Target, a DUF6881 domain-containing protein from Streptomyces: MERAKFVEYWKVDWLHDFQNEPTRFYSEIGHDGYEVRKIQHYRDGRRLKADEFHESAEIGLSEIPVGAIEDVASQPDFAACLINREEFEQAWQSASWSTGVSGSPSKET

Starting binder, a 115-residue nanobody (VHH): QLQLVESGGGLVQAGGSMRLSCAASRNLNNYIMGWHRQAPGKQRELVAKIFRTSSEYADSVKGRFTISRDNTKNTVYLQMNSLKVEDTAVYYCAARNIISVHTYWGQGTQVTVSS

A model of the two together, with the target as the first chain:
Amino acid sequence: MERAKFVEYWKVDWLHDFQNEPTRFYSEIGHDGYEVRKIQHYRDGRRLKADEFHESAEIGLSEIPVGAIEDVASQPDFAACLINREEFEQAWQSASWSTGVSGSPSKET
Amino acid sequence: QLQLVESGGGLVQAGGSMRLSCAASRNLNNYIMGWHRQAPGKQRELVAKIFRTSSEYADSVKGRFTISRDNTKNTVYLQMNSLKVEDTAVYYCAARNIISVHTYWGQGTQVTVSS
Repeated sequence: MERAKFVEYWKVDWLHDFQNEPTRFYSEIGHDGYEVRKIQHYRDGRRLKADEFHESAEIGLSEIPVGAIEDVASQPDFAACLINREEFEQAWQSASWSTGVSGSPSKET
Repeated sequence: QLQLVESGGGLVQAGGSMRLSCAASRNLNNYIMGWHRQAPGKQRELVAKIFRTSSEYADSVKGRFTISRDNTKNTVYLQMNSLKVEDTAVYYCAARNIISVHTYWGQGTQVTVSS
């Protein structure tokens, strides 16, 4: 599949004290602004990933365009930066699919 | 795209209780959901927020208000107990995807606490 358009790769840190929620996200953002792959890192060392065909109750893609990375970085308790494809792919390779394919929560409507 | 509809507001005596509901047009699992309020002449302020099972509260409502969610109904609730006149405001439901700054807002529901 040939693509002439640029994609973006984001690394986003979420500072919080919740023990069971992700603290870092990696996202591949397509040229139309939609998330096409996501990775979530947890305090316990879990690293989960998702794409269009592999979503779960624990991890799913944004249903809306994600906007500009500068706007995410301006939020309290968030830090965000662009990364290159190599860093994203390394994080992707080290992540696991979430358990079960019993339907993403977005399909329960 | 995401639509939020608040209900449950109205008039209540000080010391009373009230539950607000926010029904969403789609599943909320990837969203930070929140209740905000705006009293006349004041800035809108966060009251409570919830992501999945984790919640936080403004100091002024801790111990009196509880945010909760029912994912099977795509609904978020705000249980308000021990209401004070100072809690009088328009209450807004809000939803924000974790990696997006776009916030969806409901139209608001008035809560009036009479002494």

The target site combines strand residues, including W10, V12, W14, F25 and F78, with a helix around V72 and loops carrying F18, E21 and the stretch from E55 to V66. In the starting binder, CDR1 meets target W14, A57 and E63, CDR2 lies mainly against W14, F18 and E21, and CDR3 covers a largely hydrophobic surface including F25, I64 and V72.

Numbering is sequential along each chain and follows no antibody scheme. Each variant is made from, and compared with, the best design so far, called the baseline. All structures and effects on binding described here are computed predictions, not laboratory measurements.

## Variant 1: Y31→F, F51→L, S100→V

Binder Y31 hydrogen-bonds to target E63, F51 rests on target W14 and E21, and S100 lies against target I64. The Y31→F, F51→L, S100→V form is predicted to grip the target more tightly, and becomes the baseline.

F31 now packs against target E63, L51 adds target F18, and V100 adds target V66. The binder's T53 backbone gains a hydrogen bond to target E21, although R52 loses its salt bridge there and R96 leaves target F78. Broader hydrophobic contact may explain the gain, but no single swap can be credited.

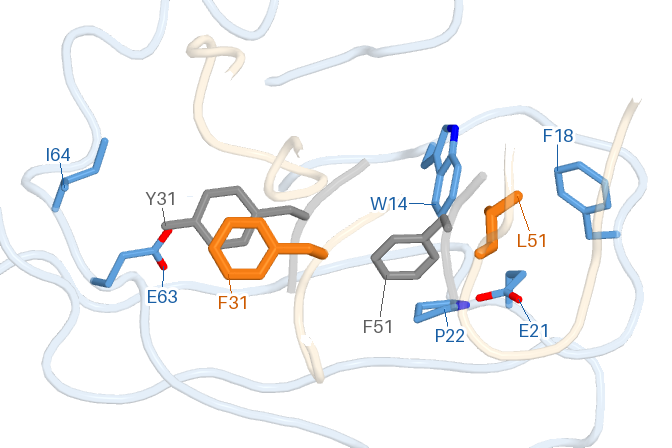
F51→L and Y31→F near target W14, F18, E21 and E63, with old side chains gray, new ones orange and target residues blue. In every panel, a dashed line is a polar contact in that particular model; only those that persist from model to model count as bonds in the text.

## Variant 2: L51→F, V100→G

Binder L51 touches target W14, F18 and E21, while V100 touches target I64 and V66. Upon L51→F and V100→G, the complex is predicted to form less readily, so the baseline stands.

The binder shifts: F51 misses target F18, G100 only grazes the target, and the T53 backbone loses its bond to target E21. New contacts, including a hydrogen bond from N97 to target S62, apparently fail to compensate.

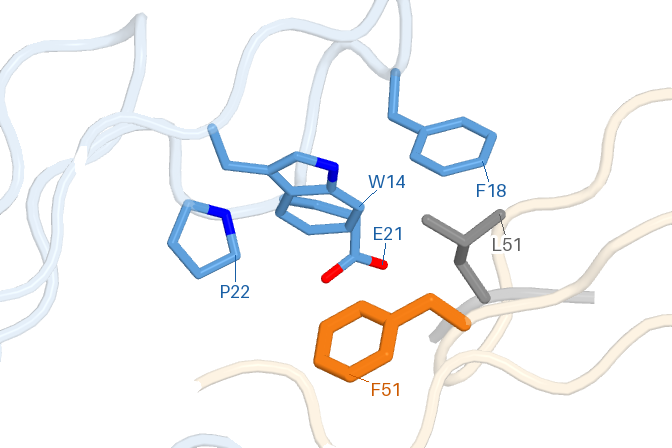
L51→F beside target W14, F18, E21 and P22.

## Variant 3: S54→I

S54→I enlarges a small polar CDR2 residue that sits against target F18. The swap is a predicted loser for binding and is dropped. The model cannot place this binder reliably; one possibility is that branched isoleucine crowds the target loop bearing F18 and E21.

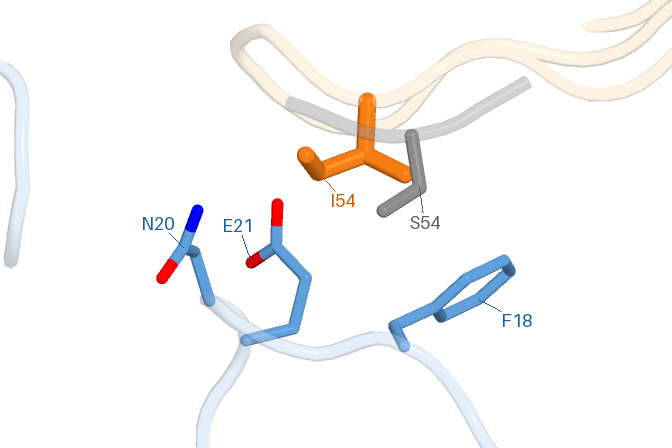
S54→I beside target F18, N20 and E21.

## Variant 4: N30→S

Binder N30, in CDR1, lies against target G60 and hydrogen-bonds to its backbone. The N30→S form is expected to hold the target less tightly and is set aside.

S30 only brushes target G60, L61 and E63, suggesting that serine is too short to replace the amide. Binder I32 also leaves target W14, and gains such as a salt bridge from R26 to target E63 do not rescue the variant.

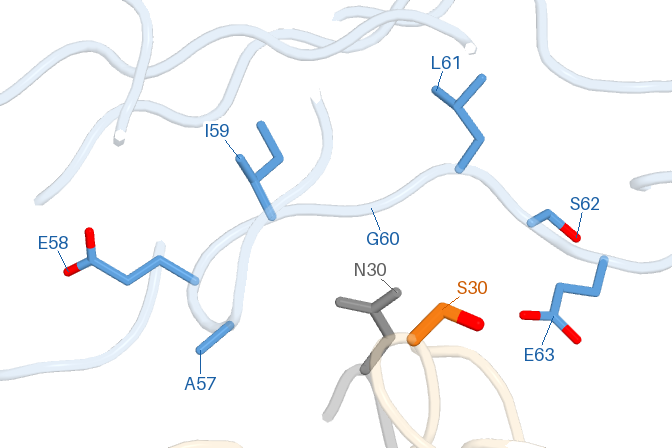
N30→S along the target loop from A57 to E63.

## Variant 5: N29→T, T53→K

Binder N29 rests on target A57, and T53 hydrogen-bonds to target E21 through backbone and side chain. Upon N29→T and T53→K, the modelled complex forms far less readily, and neither swap is kept.

No dependable arrangement emerges. Despite its complementary charge, lysine may be unable to reproduce threonine's close bonding to target E21, though either swap could be responsible.

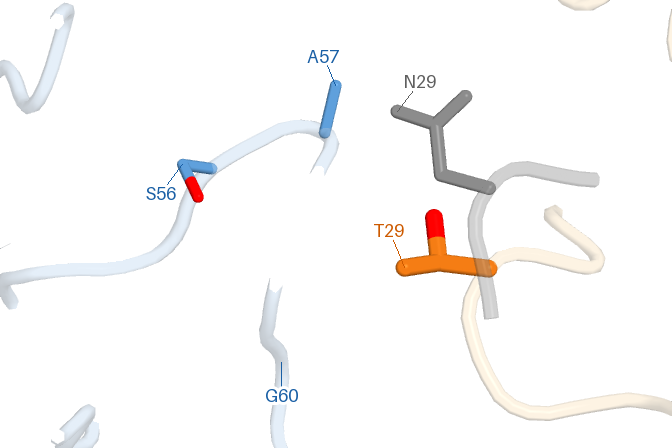
N29→T near target S56, A57 and G60.

## Variant 6: N30→T, S54→E, E56→L

Binder N30 bonds to the target's G60 backbone, while S54 and E56 both touch target F18. Together, N30→T, S54→E and E56→L are a loser for predicted binding, leaving the baseline unchanged.

The new contacts are uncertain. Losing the amide and placing a negative charge near target E21 are both plausible costs.

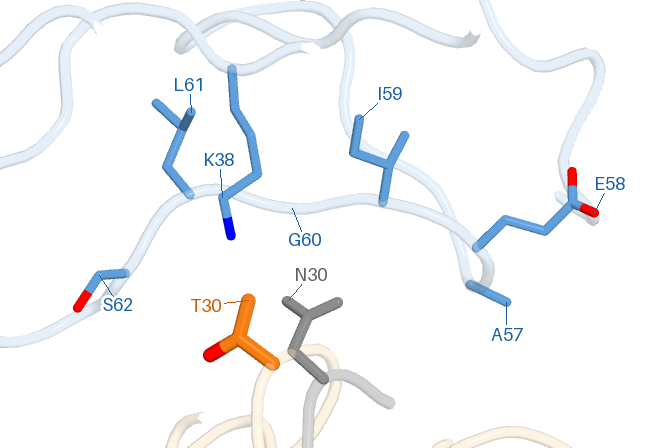
N30→T near target K38 and the loop from A57 to S62.

## Variant 7: I99→V

Binder I99, in CDR3, packs against target F25. The I99→V form is computed to grip less tightly, so isoleucine stays.

V99 retains target F25 and also touches W10. Elsewhere, binder R26 pairs with target E63 and I32 loses target W14. These contacts do not clearly explain the decline, although valine may fill the hydrophobic space less completely.

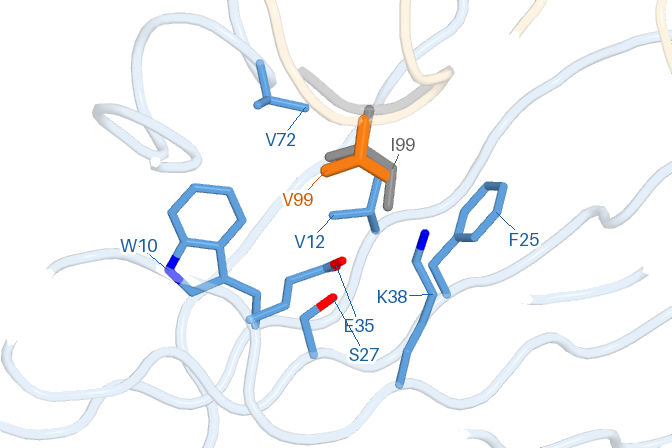
I99→V among target W10, V12, F25 and V72.

## Variant 8: N29→V, N97→V, Y104→W

Binder N29 contacts target A57, whereas N97 and Y104 only skim target E63 and I64, respectively. Upon N29→V, N97→V and Y104→W, the complex is expected to form far less readily, and the set is discarded.

The binder has no reliable placement. As in variant 5, a β-branched residue at position 29 accompanies a large loss, but neither variant isolates it.

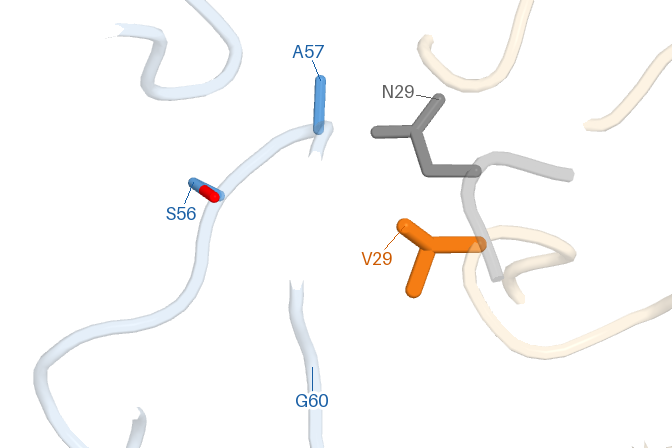
N29→V near target S56, A57 and G60.

## Variant 9: I99→L, V100→G

Binder I99 meets target F25, and its neighbour V100 covers target I64 and V66. The pairing of I99→L with V100→G is a heavy loser for predicted binding and is not retained.

Contacts cannot be assigned with confidence. Reshaping one hydrophobic side chain while removing the next may leave CDR3 poorly anchored.

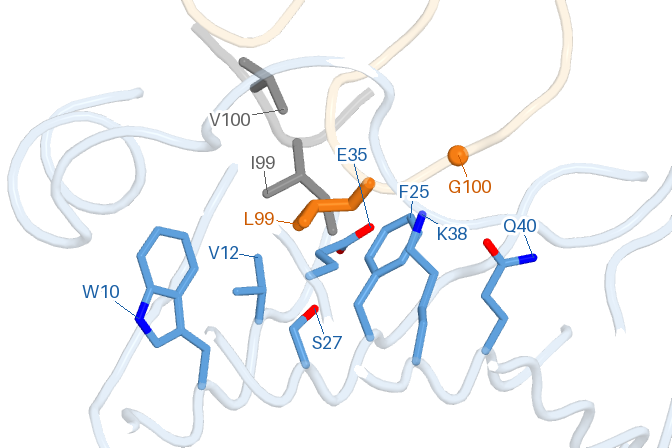
I99→L and V100→G with target W10, V12, F25 and E35.

## Variant 10: R96→N

In the baseline, binder R96 hydrogen-bonds to target Q75. The R96→N form is predicted to grip less tightly, and arginine remains. The modelled position is unreliable, but the much shorter asparagine probably cannot span the same gap.

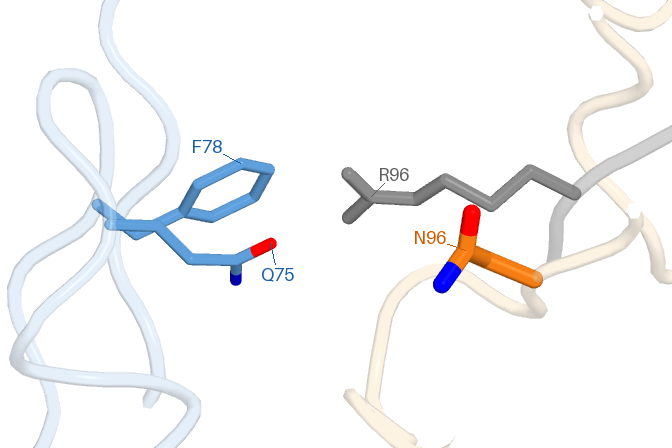
R96→N near target Q75 and F78.

## Variant 11: L51→N

Binder L51 nestles against target W14, F18 and E21. Upon L51→N, the computed complex forms far less readily, so leucine is kept.

No trustworthy pose results. Because asparagine is similar in size but polar, the loss suggests that this aromatic patch needs a nonpolar partner.

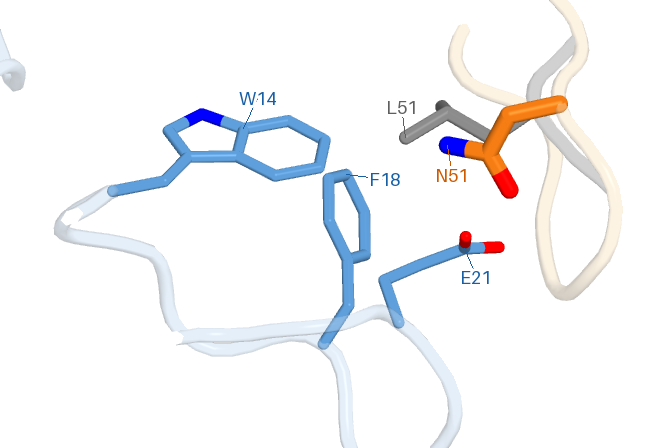
L51→N, laid onto the baseline pose, beside target W14, F18 and E21.

## Variant 12: N30→Y, I32→V

Binder N30 bonds to the backbone of target G60, and I32 leans on target W14. Combined, N30→Y and I32→V are a predicted loser by a wide margin, and both are dropped.

The model settles on no clear arrangement. Tyrosine may be too bulky for the target loop, while valine may reach target W14 less well.

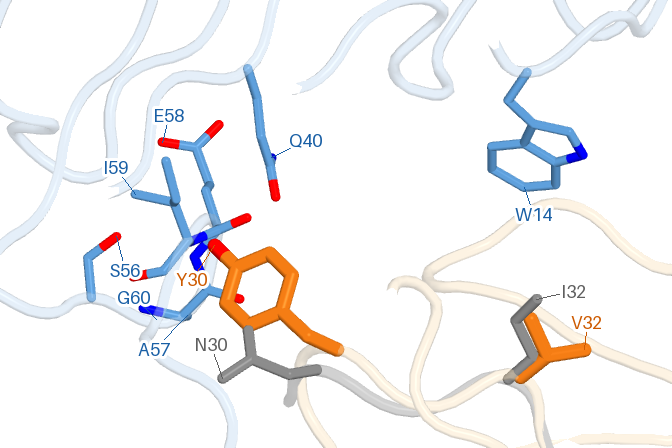
N30→Y and I32→V, laid onto the baseline pose, near target W14, Q40 and S56 to G60.

## Variant 13: H102→M

Binder H102, late in CDR3, lies against target I64. The H102→M form is expected to hold the target less tightly and is rejected. Methionine would seem a reasonable partner for isoleucine, and without a reliable pose the contacts offer no explanation.

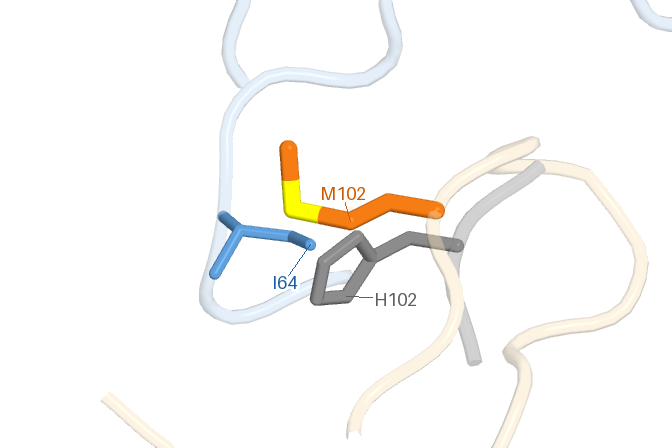
H102→M beside target I64.

## Variant 14: F31→M

The ring of binder F31 rests on target E63. Upon F31→M, the complex is predicted to form about as readily, and the baseline keeps phenylalanine.

M31 makes no consistent contact. Binder R26 gains a salt bridge to target E63 and Y104 meets target I64, while I32 loses target W14. Either the ring contributes little or these changes balance out.

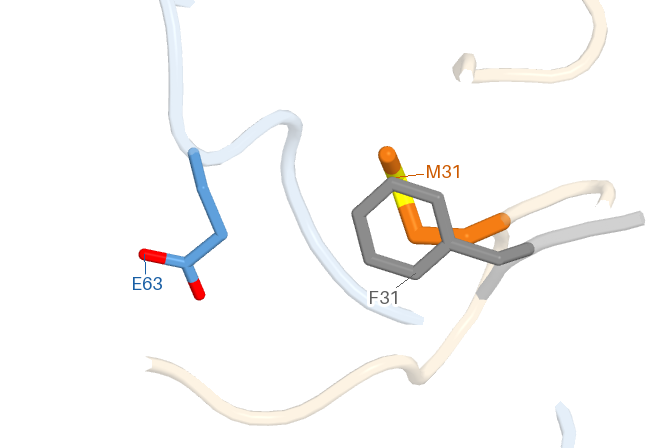
F31→M beside target E63.

## Variant 15: N30→M

N30→M replaces the binder amide that hydrogen-bonds to the target's G60 backbone. The swap is a severe loser for computed binding and is not adopted.

The binder's placement is uncertain. Methionine cannot donate that hydrogen bond, and its extra length may also crowd the target loop.

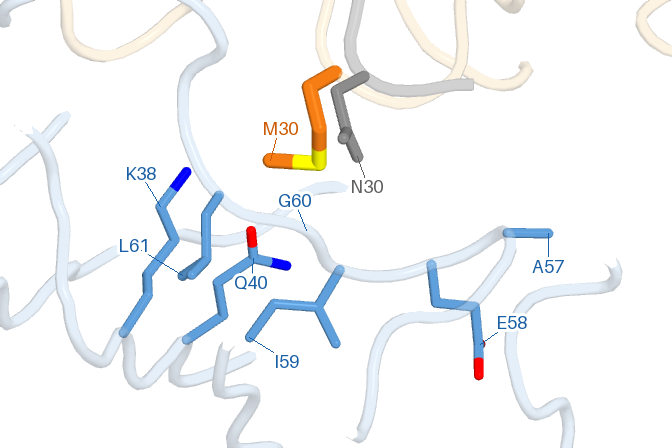
N30→M near target K38, Q40 and A57 to L61.

## Variant 16: N29→R, V100→G

Binder N29 touches target A57, and V100 sits on target I64 and V66. The N29→R, V100→G form is predicted to grip more tightly, and both swaps enter the baseline.

R29 forms a salt bridge with target E55, hydrogen-bonds to the target's S56 backbone and lies along A57, I59 and G60. Binder N30, R52 and N97 gain hydrogen bonds to target K38, the N20 backbone and S62, respectively. G100 merely grazes target Q75. Arginine, long and positively charged beside an acidic loop, is the likelier contributor, although it is not tested alone.

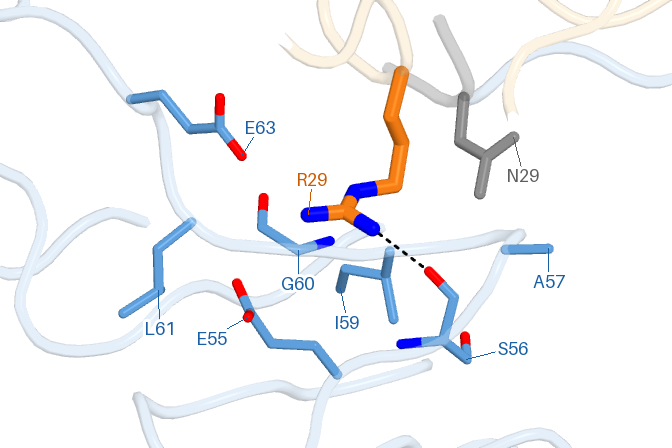
N29→R with target E55, S56, A57, I59 and G60.

## Variant 17: I32→N, S54→G, E56→Q

Binder I32 contacts target W14. Binder S54 and E56 touch target F18, and the S54 backbone bonds to target E21. Upon I32→N, S54→G and E56→Q, the modelled complex forms far less readily, so none is kept.

No new contacts can be trusted. A polar residue against target W14 and a more flexible CDR2 could each contribute.

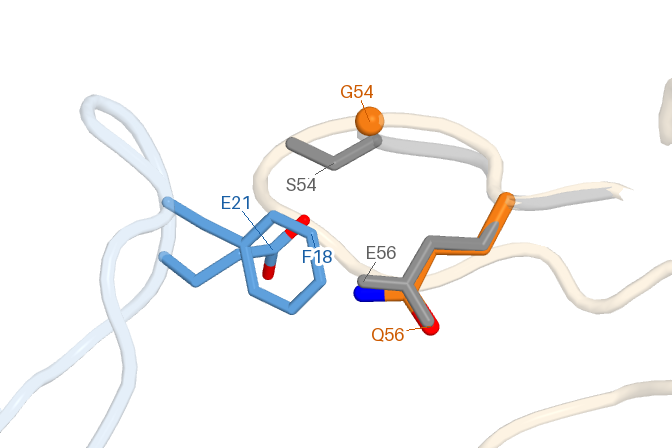
S54→G and E56→Q, laid onto the baseline pose, beside target F18 and E21.

## Variant 18: N97→W

Binder N97 now hydrogen-bonds to target S62, and N97→W puts a large aromatic ring in its place. The swap is a predicted winner for binding and joins the baseline.

W97 spreads over target S62, I64 and V66. Binder N30 gains packing and a hydrogen bond with target E63, and R26 bonds to that residue's backbone. Tryptophan probably helps by covering the hydrophobic surface that binder V100 vacates in variant 16.

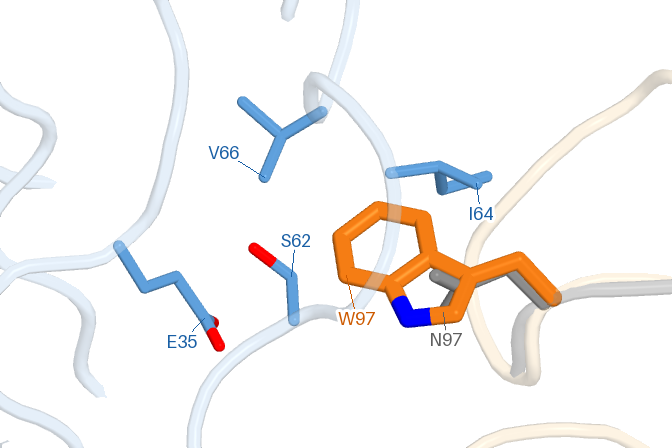
N97→W with target E35, S62, I64 and V66.

## Variant 19: L51→F, R52→N

Binder L51 contacts target W14, F18 and E21. Binder R52 bonds through its backbone to target E21 and through its side chain to the target's E58 backbone. The L51→F, R52→N form is computed to grip less tightly, and the baseline holds.

F51 keeps the same partners, while N52 redirects its side chain to target E21. Binder R26 and N30 lose hydrogen bonds to target E63, and N30 loses its bond to the target's L61 backbone but gains one to Q40. The cost may therefore lie partly in CDR1, though it cannot be assigned to either swap.

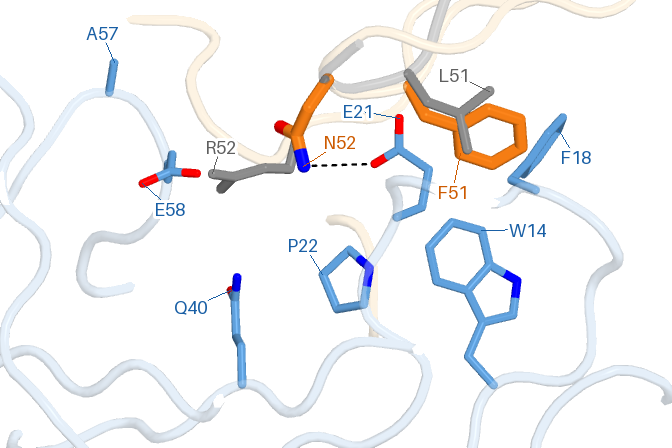
R52→N and L51→F near target W14, F18, E21 and E58.

## Final design and target preferences

The best design overall is variant 18: QLQLVESGGGLVQAGGSMRLSCAASRNLRNFIMGWHRQAPGKQRELVAKILRTSSEYADSVKGRFTISRDNTKNTVYLQMNSLKVEDTAVYYCAARWIIGVHTYWGQGTQVTVSS

It differs from the start by N29→R, Y31→F, F51→L, N97→W and S100→G. Its predicted binding is far better than that of the starting binder, and the interface is modelled with moderate confidence.

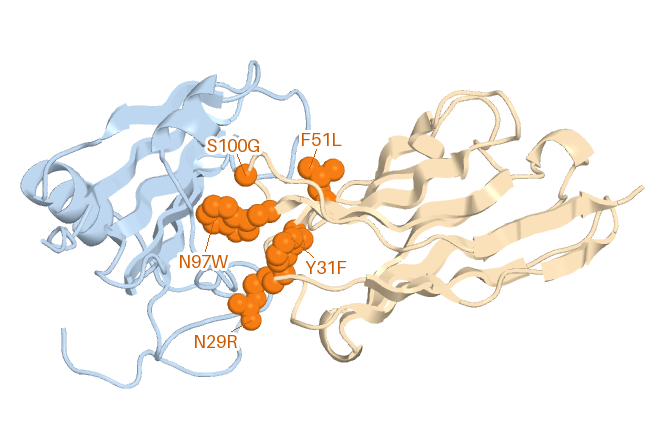
The final complex, with the target pale blue, the binder pale orange and side chains that differ from the start as orange spheres.

In CDR1, the predictions favor polar partners for the target loop from E55 to E63. Arginine at binder position 29 reaches target E55, and asparagine at 30 bonds to the loop backbone and to target K38 and E63. Position 31 is more forgiving, accepting phenylalanine or methionine.

In CDR2, they favor leucine at 51 against target W14 and F18, followed by R52, T53 and a small, polar S54, whose backbones all bond to target E21. Binder E56 adds contact with target F18.

In CDR3, they favor hydrophobic coverage: tryptophan at 97 over target I64 and V66, and isoleucine at 99 against target W10, V12, F25, V72 and F78. Binder I98 and V101 extend this surface but are never varied. Glycine at 100 is acceptable alongside R29. R96 and H102 are best retained, although neither is among the final contacts.

The predictions argue against replacing binder N30, making position 51 polar, putting a bulky residue at 54 or shortening I99. With less certainty, because the swaps occur only in combinations, they also disfavor β-branched residues at 29, substitutions of I32 and phenylalanine at 51.